The 50S ribosomal protein L21, chloroplastic, sets a binder a mixed problem: aromatic side chains that want greasy cover sit among lysines and polar groups that do not, beside a strand whose backbone can still pair with a partner. A good design has to serve all three at once. Every structure and every change in binding described here was computed by a model; none was measured.

Target sequence: MSDITNEESHVHDYAILEISGKQFWIEKEKYYDFNYIPLSDLGDKIIFNRILVLKDHNQFYLGQPFLKKVKIEGIILNHFKGPKTIVYKMNPKKKTRKKYGHRQFYTRVFINSFLIL

The binder was a 93-residue helical minibinder with one short strand near its start.

Starting design: DKYVVLDLSEKELEKLDKLFKKAKDGNIGFPDEDKTFIMSLLIRLMQLIASEGLSLKESKEFLEKHRKYMSEETFNEFLEVAEIFVKKIKELQ

In the starting model, the binder's Val4 and Leu6 paired backbone to backbone with the target's Leu62 and Phe60. Phe20 on the first helix reached the target's Tyr14, Ile16, Trp25 and Phe60. The second helix added Met39, Ile43, Met46 and Gln47, the last beside the target's Leu62 and Gln64. This was the first working design.

Trial 1 was the mutation p.Lys24Phe, on the first helix, and it was predicted to leave the binder about as good a binder as before. Lys24 had lain against the target's Trp25; Phe24 covered Trp25 and also touched the target's Gln23 and Phe24. The added aromatic contact probably offset little more than what was lost nearby, where the binder's Met39 and Ile43 each gave up a contact. The working design kept Lys24.

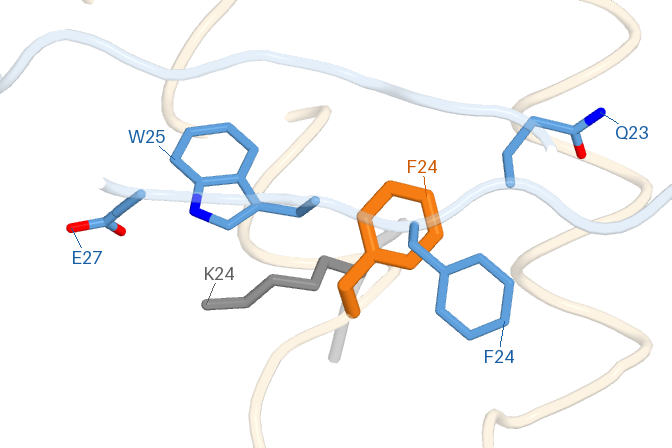
Close-up of p.Lys24Phe, with the old side chain in gray, the new one in orange and the target's Gln23, Phe24, Trp25 and Glu27 in blue. The close-ups each come from a single predicted structure, whose polar contacts are dashed; the text goes by what most predictions agree on, which may be fewer bonds.

Trial 2 was p.Tyr3Ser, in the loop before the strand. Relative to the working design, it was predicted to make a better binder of the target. Tyr3 had rested on the target's Tyr61 and Leu67, while Ser3 made only marginal contact there. The gain therefore did not come from more contact at this position; a small polar residue may simply suit an exposed edge better than a large ring. Elsewhere, the binder's Asp7 gained a hydrogen bond to the target's Gln59, and Lys2 lost its backbone pairing with Gln64. Ser3 was carried forward.

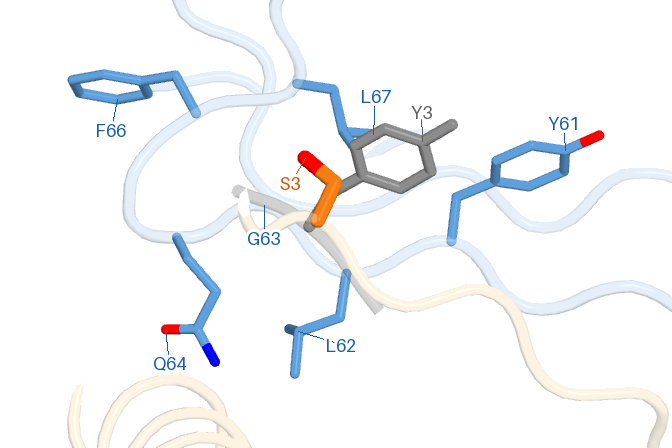
Close-up of p.Tyr3Ser beside the target's Tyr61, Leu62, Gly63, Gln64, Phe66 and Leu67.

Trial 3 combined p.Glu14Val, p.Lys21Ile, p.Phe30Tyr and p.Phe85Tyr, and the model rated the binder far less sticky toward the target. Tyr30 lost the contact Phe30 had made with the target's Tyr106, and Tyr85 kept Leu62 but lost Phe60. Val14 gained almost nothing, while Ile21 stayed on Trp25 and added Val11. The binder's Leu8 also lost its backbone pairing with Asn58. The blame cannot be divided among the four, and none was kept.

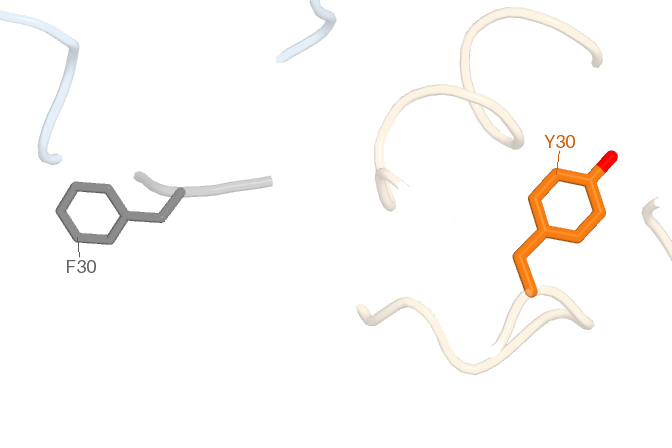
Close-up of p.Phe30Tyr, with the old binder laid onto the new pose and no target residue close enough to be drawn.

Trial 4 was p.Thr36Asn, on the second helix, and it was predicted to leave a stronger binder. Thr36 had only grazed the target's Lys22 and Gln23. Asn36 lay against Lys22, and its side chain hydrogen-bonded to the backbone of Gln23. The longer, amide-bearing side chain probably reached a polar partner that threonine could not. Asn36 joined the working design.

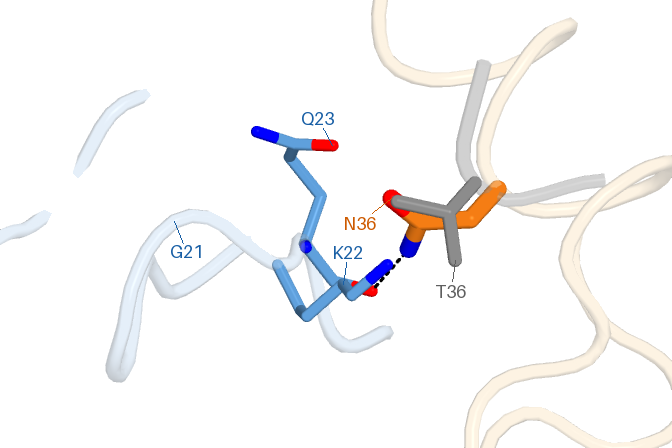
Close-up of p.Thr36Asn beside the target's Gly21, Lys22 and Gln23.

Trial 5 was p.Lys35Pro, one residue earlier on that helix. Relative to the working design, it was predicted to make a poorer binder. Neither side chain touched the target, so the cause must be indirect. The binder's neighboring loop lost contacts, Ile28 with the target's Tyr32 and Pro31 with Lys22 and Phe24, perhaps because rigid proline disturbed it. Lys35 stayed.

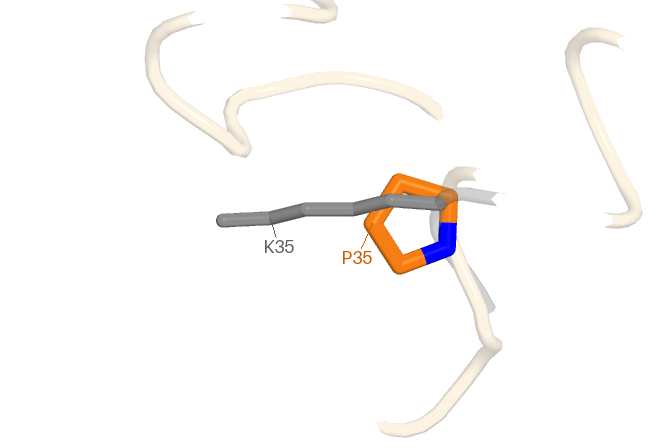
Close-up of p.Lys35Pro, where no target residue is close enough to be drawn.

Trial 6 was p.Leu16Ile, on the first helix, and the model rated the binder neither more nor less sticky toward the target. Both side chains lay against the target's Phe60. The two are equal in size and greasiness, which probably explains the tie. The working design kept Leu16.

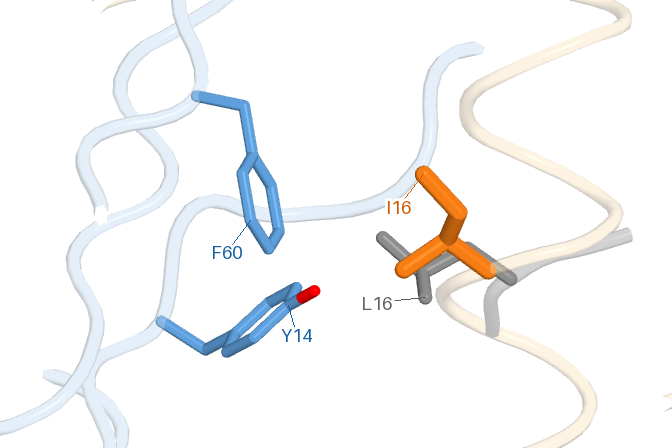
Close-up of p.Leu16Ile beside the target's Tyr14 and Phe60.

Trial 7 combined p.Val5Thr, p.Leu13Gln, p.Lys24Ala and p.Gln47Arg, and was predicted to leave a weaker binder. Thr5 lost Gln59 but kept Tyr61, Gln13 lost Asn58 but kept Lys55, and Ala24 stayed on Trp25 without the salt bridge Lys24 had formed with the target's Glu27. Arg47 lost Gln47's hydrogen bonds to the stretch from Gly63 to Pro65. This trial alone could not say which change mattered most, and all four were dropped.

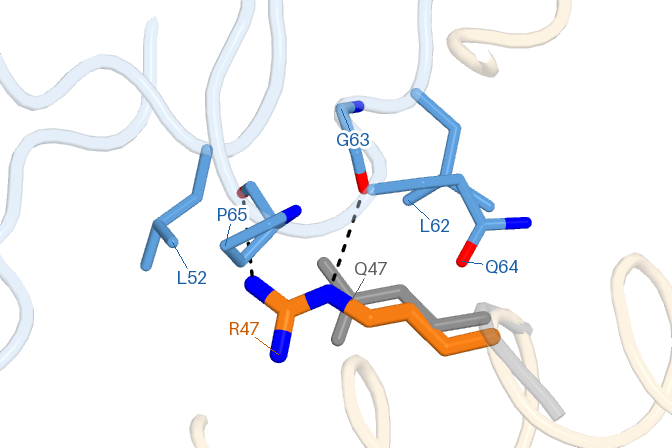
Close-up of p.Gln47Arg, as modeled among the four mutations of trial 7, beside the target's Leu52, Leu62, Gly63, Gln64 and Pro65.

Trial 8 was p.Gln47Arg alone. Relative to the working design, it was predicted to make a poorer binder. Arg47's side chain still hydrogen-bonded to the backbone of Gly63 and Pro65, but the contact with Gln64 was gone, as was the hydrogen bond made to it by residue 47's backbone. The larger, charged side chain probably fitted less well than glutamine. Gln47 stayed.

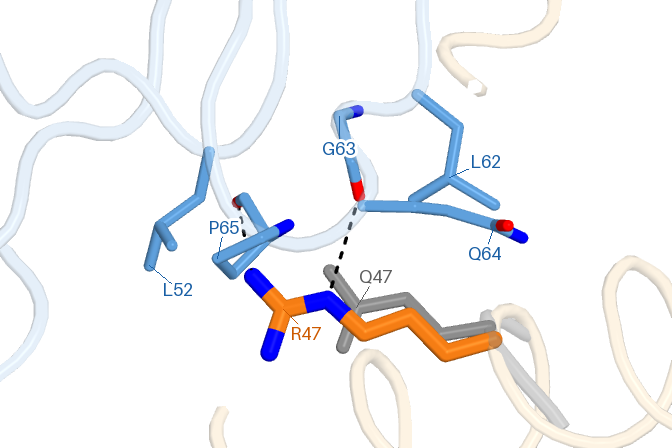
Close-up of p.Gln47Arg as a single mutation beside the target's Leu52, Leu62, Gly63, Gln64 and Pro65.

Trial 9 combined p.Lys2Asn, p.Leu6Ala, p.Ser40Val and p.Gln47Arg, and the model rated the binder far less sticky toward the target. Arg47 again lost Gln64. Asn2 and Val40 made the same marginal contacts as their predecessors, and Ala6 kept its backbone pairing with Phe60. Arg47 was already predicted to be harmful alone, but the larger drop remains unassigned. The working design was unchanged.

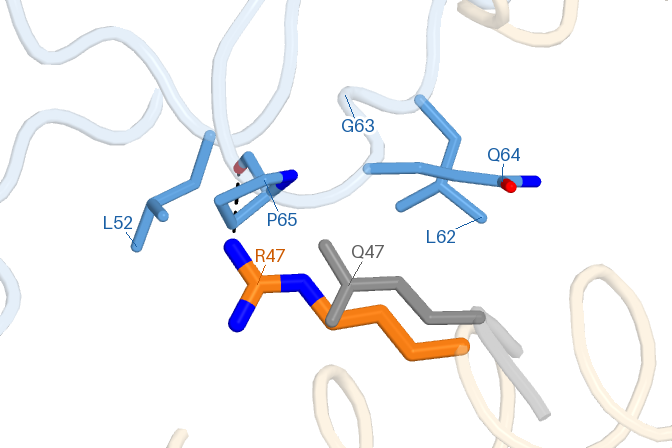
Close-up of p.Gln47Arg, as modeled among the four mutations of trial 9, beside the target's Leu52, Leu62, Gly63, Gln64 and Pro65.

Trial 10 combined p.Leu6Arg, p.Asn27Thr, p.Gly29Leu and p.Phe85Met, and was predicted to leave a much weaker binder. The strand's pairing moved by one residue: Ser3 and Val5, instead of Val4 and Leu6, now paired with the target's Leu62 and Phe60. Thr27 lost Asn27's hydrogen bond to the backbone of Gln23, Leu29 lost a backbone pairing with Asp33, and Met85 lost Phe60. With so much changed, no single cause stands out. Nothing was carried forward.

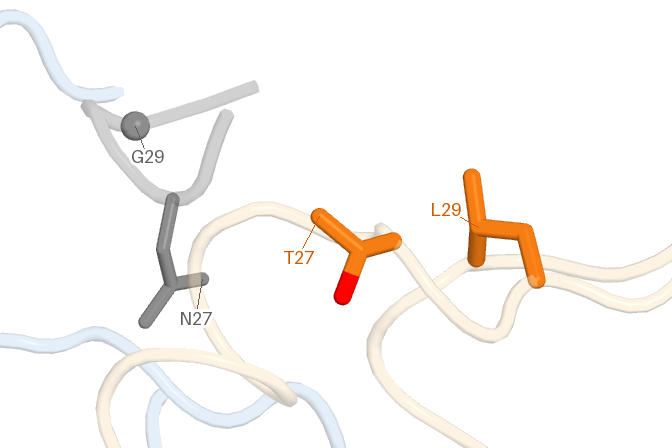
Close-up of p.Asn27Thr and p.Gly29Leu, with the old binder laid onto the new pose and no target residue close enough to be drawn.

Trial 11 combined p.Leu8Lys, p.Glu10Ile, p.Met39Ile and p.Ser51Thr. Relative to the working design, it was predicted to make a far poorer binder. Lys8 gave up Leu8's contact with Phe60 and its backbone hydrogen bonds with Asn58. Ile10 lost a marginal contact, Ile39 kept Gln23 but lost Ile16, and Thr51 gained Gln64. A charged lysine is a poor substitute for leucine against an aromatic ring, though its share of the loss is unknown. All four were dropped.

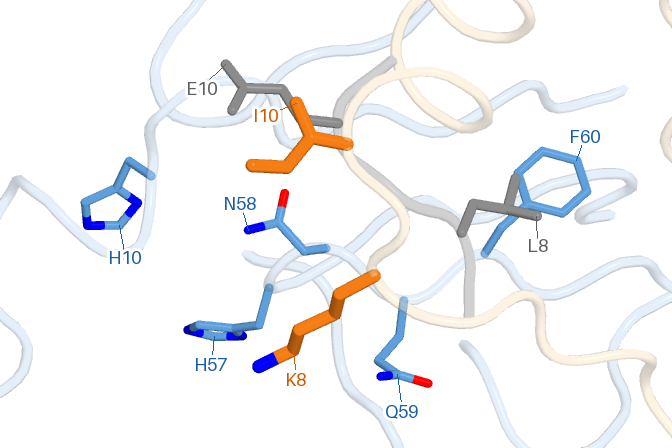
Close-up of p.Leu8Lys and p.Glu10Ile beside the target's His10, His57, Asn58, Gln59 and Phe60.

Trial 12 combined p.Ser3Val, p.Leu13Met, p.Phe20Ser and p.Glu33Phe, and the model rated the binder far less sticky toward the target. Ser20 kept Trp25 but lost Tyr14 and Ile16, as expected when a large ring becomes a small polar group. Val3 gained Tyr61 and Leu67, Met13 kept Lys55 and Asn58, and Phe33 touched nothing. The mutations were not separated, and the working design stood.

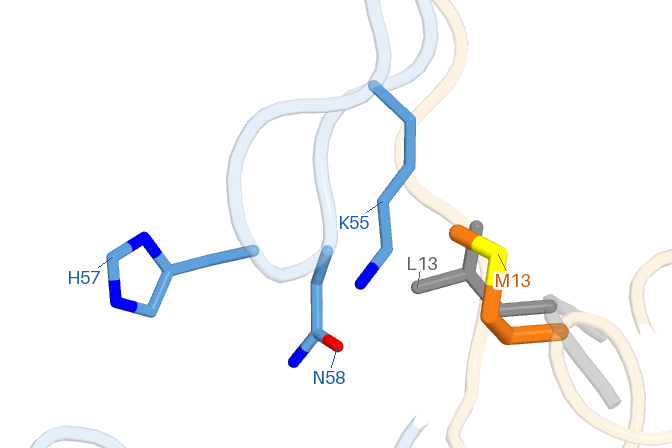
Close-up of p.Leu13Met beside the target's Lys55, His57 and Asn58.

Trial 13 combined p.Lys2Tyr, p.Phe20Ala, p.Lys24Phe and p.Gln47Trp, and was predicted to leave a much weaker binder. Ala20, like Ser20, kept only Trp25. Trp47 kept Gln64 but lost Leu62 and Gln47's hydrogen bonds. Phe24 lost the salt bridge to Glu27, while Tyr2 gained Lys68 and a backbone pairing with Gln64. Those gains evidently did not compensate, and none of the four was kept.

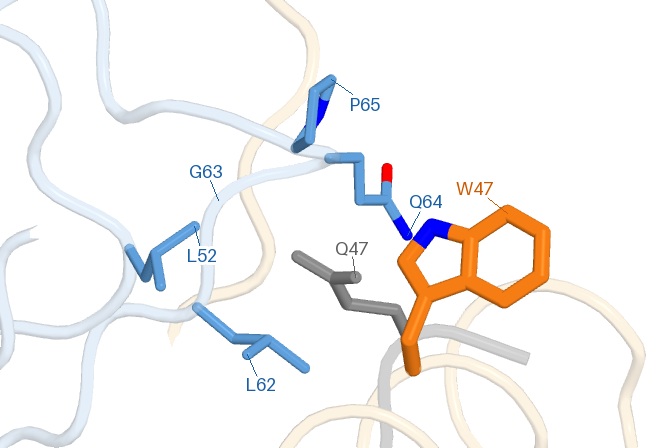
Close-up of p.Gln47Trp beside the target's Leu52, Leu62, Gly63, Gln64 and Pro65.

Trial 14 was p.Leu8Val, in the loop after the strand. Relative to the working design, it was predicted to make a poorer binder. Val8 kept the backbone pairing with Asn58 but lost Phe60, probably because its side chain is shorter. Leu8 stayed.

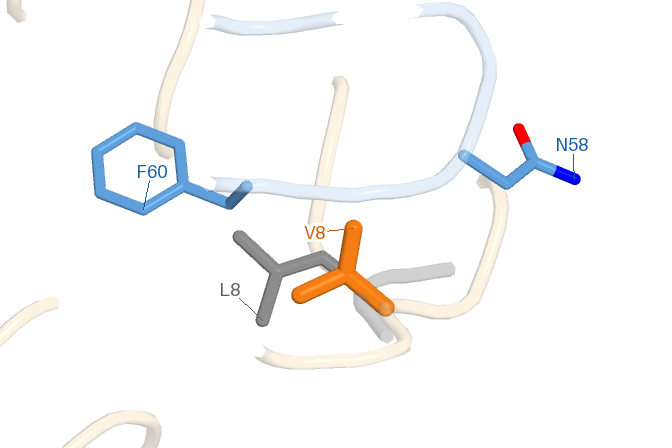
Close-up of p.Leu8Val beside the target's Asn58 and Phe60.

Trial 15 was p.Ser3Tyr, and the model rated the binder less sticky toward the target. Tyr3 regained Tyr61 and Leu67, and Lys2 regained its backbone pairing with Gln64, yet these contacts did not bring a predicted benefit. As in trial 2, the contacts alone do not explain the preference for serine. Ser3 stayed.

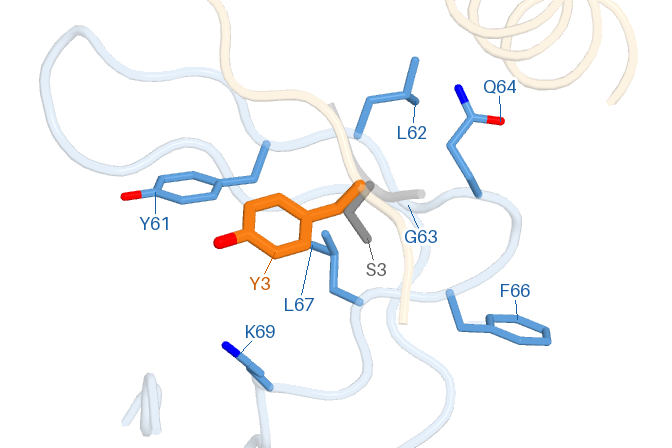
Close-up of p.Ser3Tyr beside the target's Tyr61, Leu62, Gly63, Gln64, Phe66, Leu67 and Lys69.

Trial 16 combined p.Leu13Ser, p.Lys24Ala, p.Ser40Val and p.Met46Leu, and was predicted to leave a stronger binder. Ser13 replaced greasy contact with hydrogen bonds to the target's Lys55 and Asn58, a plausible match of polar with polar. Ala24 stayed on Trp25 without the salt bridge, Val40 changed little, and Leu46 kept Phe60 but lost Leu62. The binder's Asp17 also gained a salt bridge with Lys55. The credit belongs to the set, and all four were carried forward.

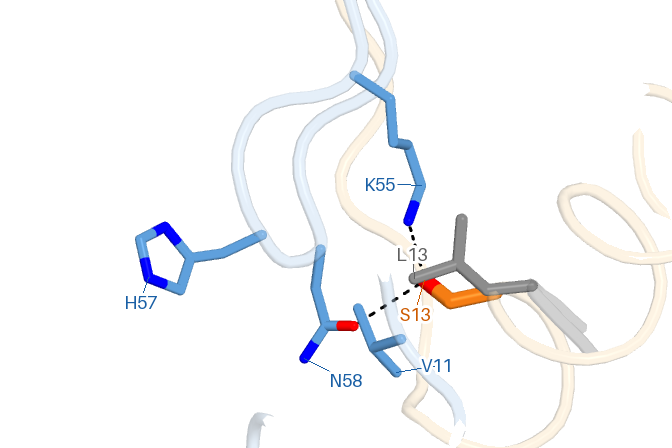
Close-up of p.Leu13Ser beside the target's Val11, Lys55, His57 and Asn58.

Trial 17 was p.Asp7Asn, on the strand. Relative to the working design, it was predicted to make an equivalent binder. Both side chains hydrogen-bonded to the target's Gln59, so the negative charge was probably not needed here. Asp7 stayed.

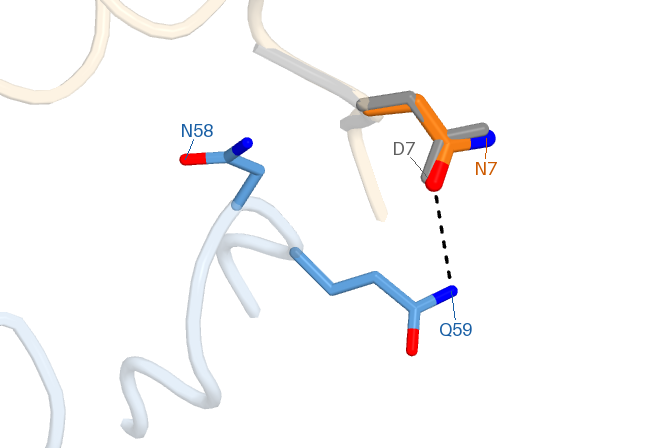
Close-up of p.Asp7Asn beside the target's Asn58 and Gln59.

Trial 18 combined p.Lys2Arg, p.Asp7Glu, p.Leu8Gln and p.Lys21Tyr, and the model rated the binder far less sticky toward the target. Glu7 lost the hydrogen bond to Gln59, perhaps because its side chain is longer. Arg2, Gln8 and Tyr21 kept their predecessors' contacts, but Ser13 lost Asn58 and Leu46 lost Phe60. The separate effects are unknown, and none was kept.

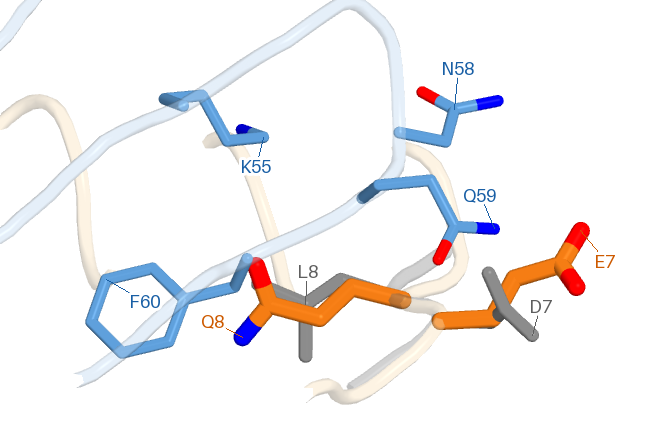
Close-up of p.Asp7Glu and p.Leu8Gln beside the target's Lys55, Asn58, Gln59 and Phe60.

The best design was therefore the one from trial 16, carrying p.Tyr3Ser, p.Leu13Ser, p.Lys24Ala, p.Thr36Asn, p.Ser40Val and p.Met46Leu. It was predicted to bind far better than the start, with a confidently modeled interface.

Final design: DKSVVLDLSEKESEKLDKLFKKAADGNIGFPDEDKNFIMVLLIRLLQLIASEGLSLKESKEFLEKHRKYMSEETFNEFLEVAEIFVKKIKELQ

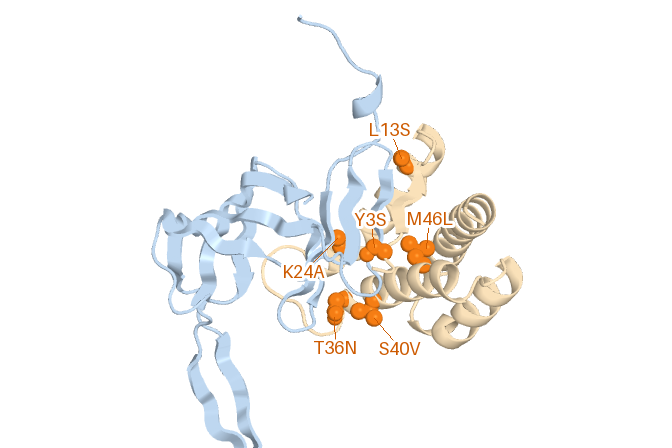
The whole final complex, with the target in pale blue, the binder in pale orange and the side chains that differ from the start as orange spheres.

The predictions favor a binder that keeps its strand paired with the target's Phe60 and Leu62, and that covers the aromatic patch with greasy side chains: Phe20 over Tyr14, Ile16 and Trp25, and Leu8, Leu16, Leu46 and Phe85 around Phe60. Position 8 wants leucine's reach, since valine alone was predicted to be worse; position 16 accepts leucine or isoleucine. Shrinking Phe20 or altering Phe85 appeared only in losing sets, so those warnings are likely but unproven.

Around that patch, they favor polar side chains of the right size. Asn36 suits Gln23, Gln47 suits the stretch from Gly63 to Gln64, and either aspartate or asparagine at position 7 suits Gln59. Ser13 looks promising near Lys55 and Asn58, but was tested only in company. Position 24 is forgiving, since phenylalanine alone matched lysine and alanine sat in the best design. What to avoid is arginine at position 47, proline at position 35 and tyrosine at position 3, where more contact did not mean better predicted binding.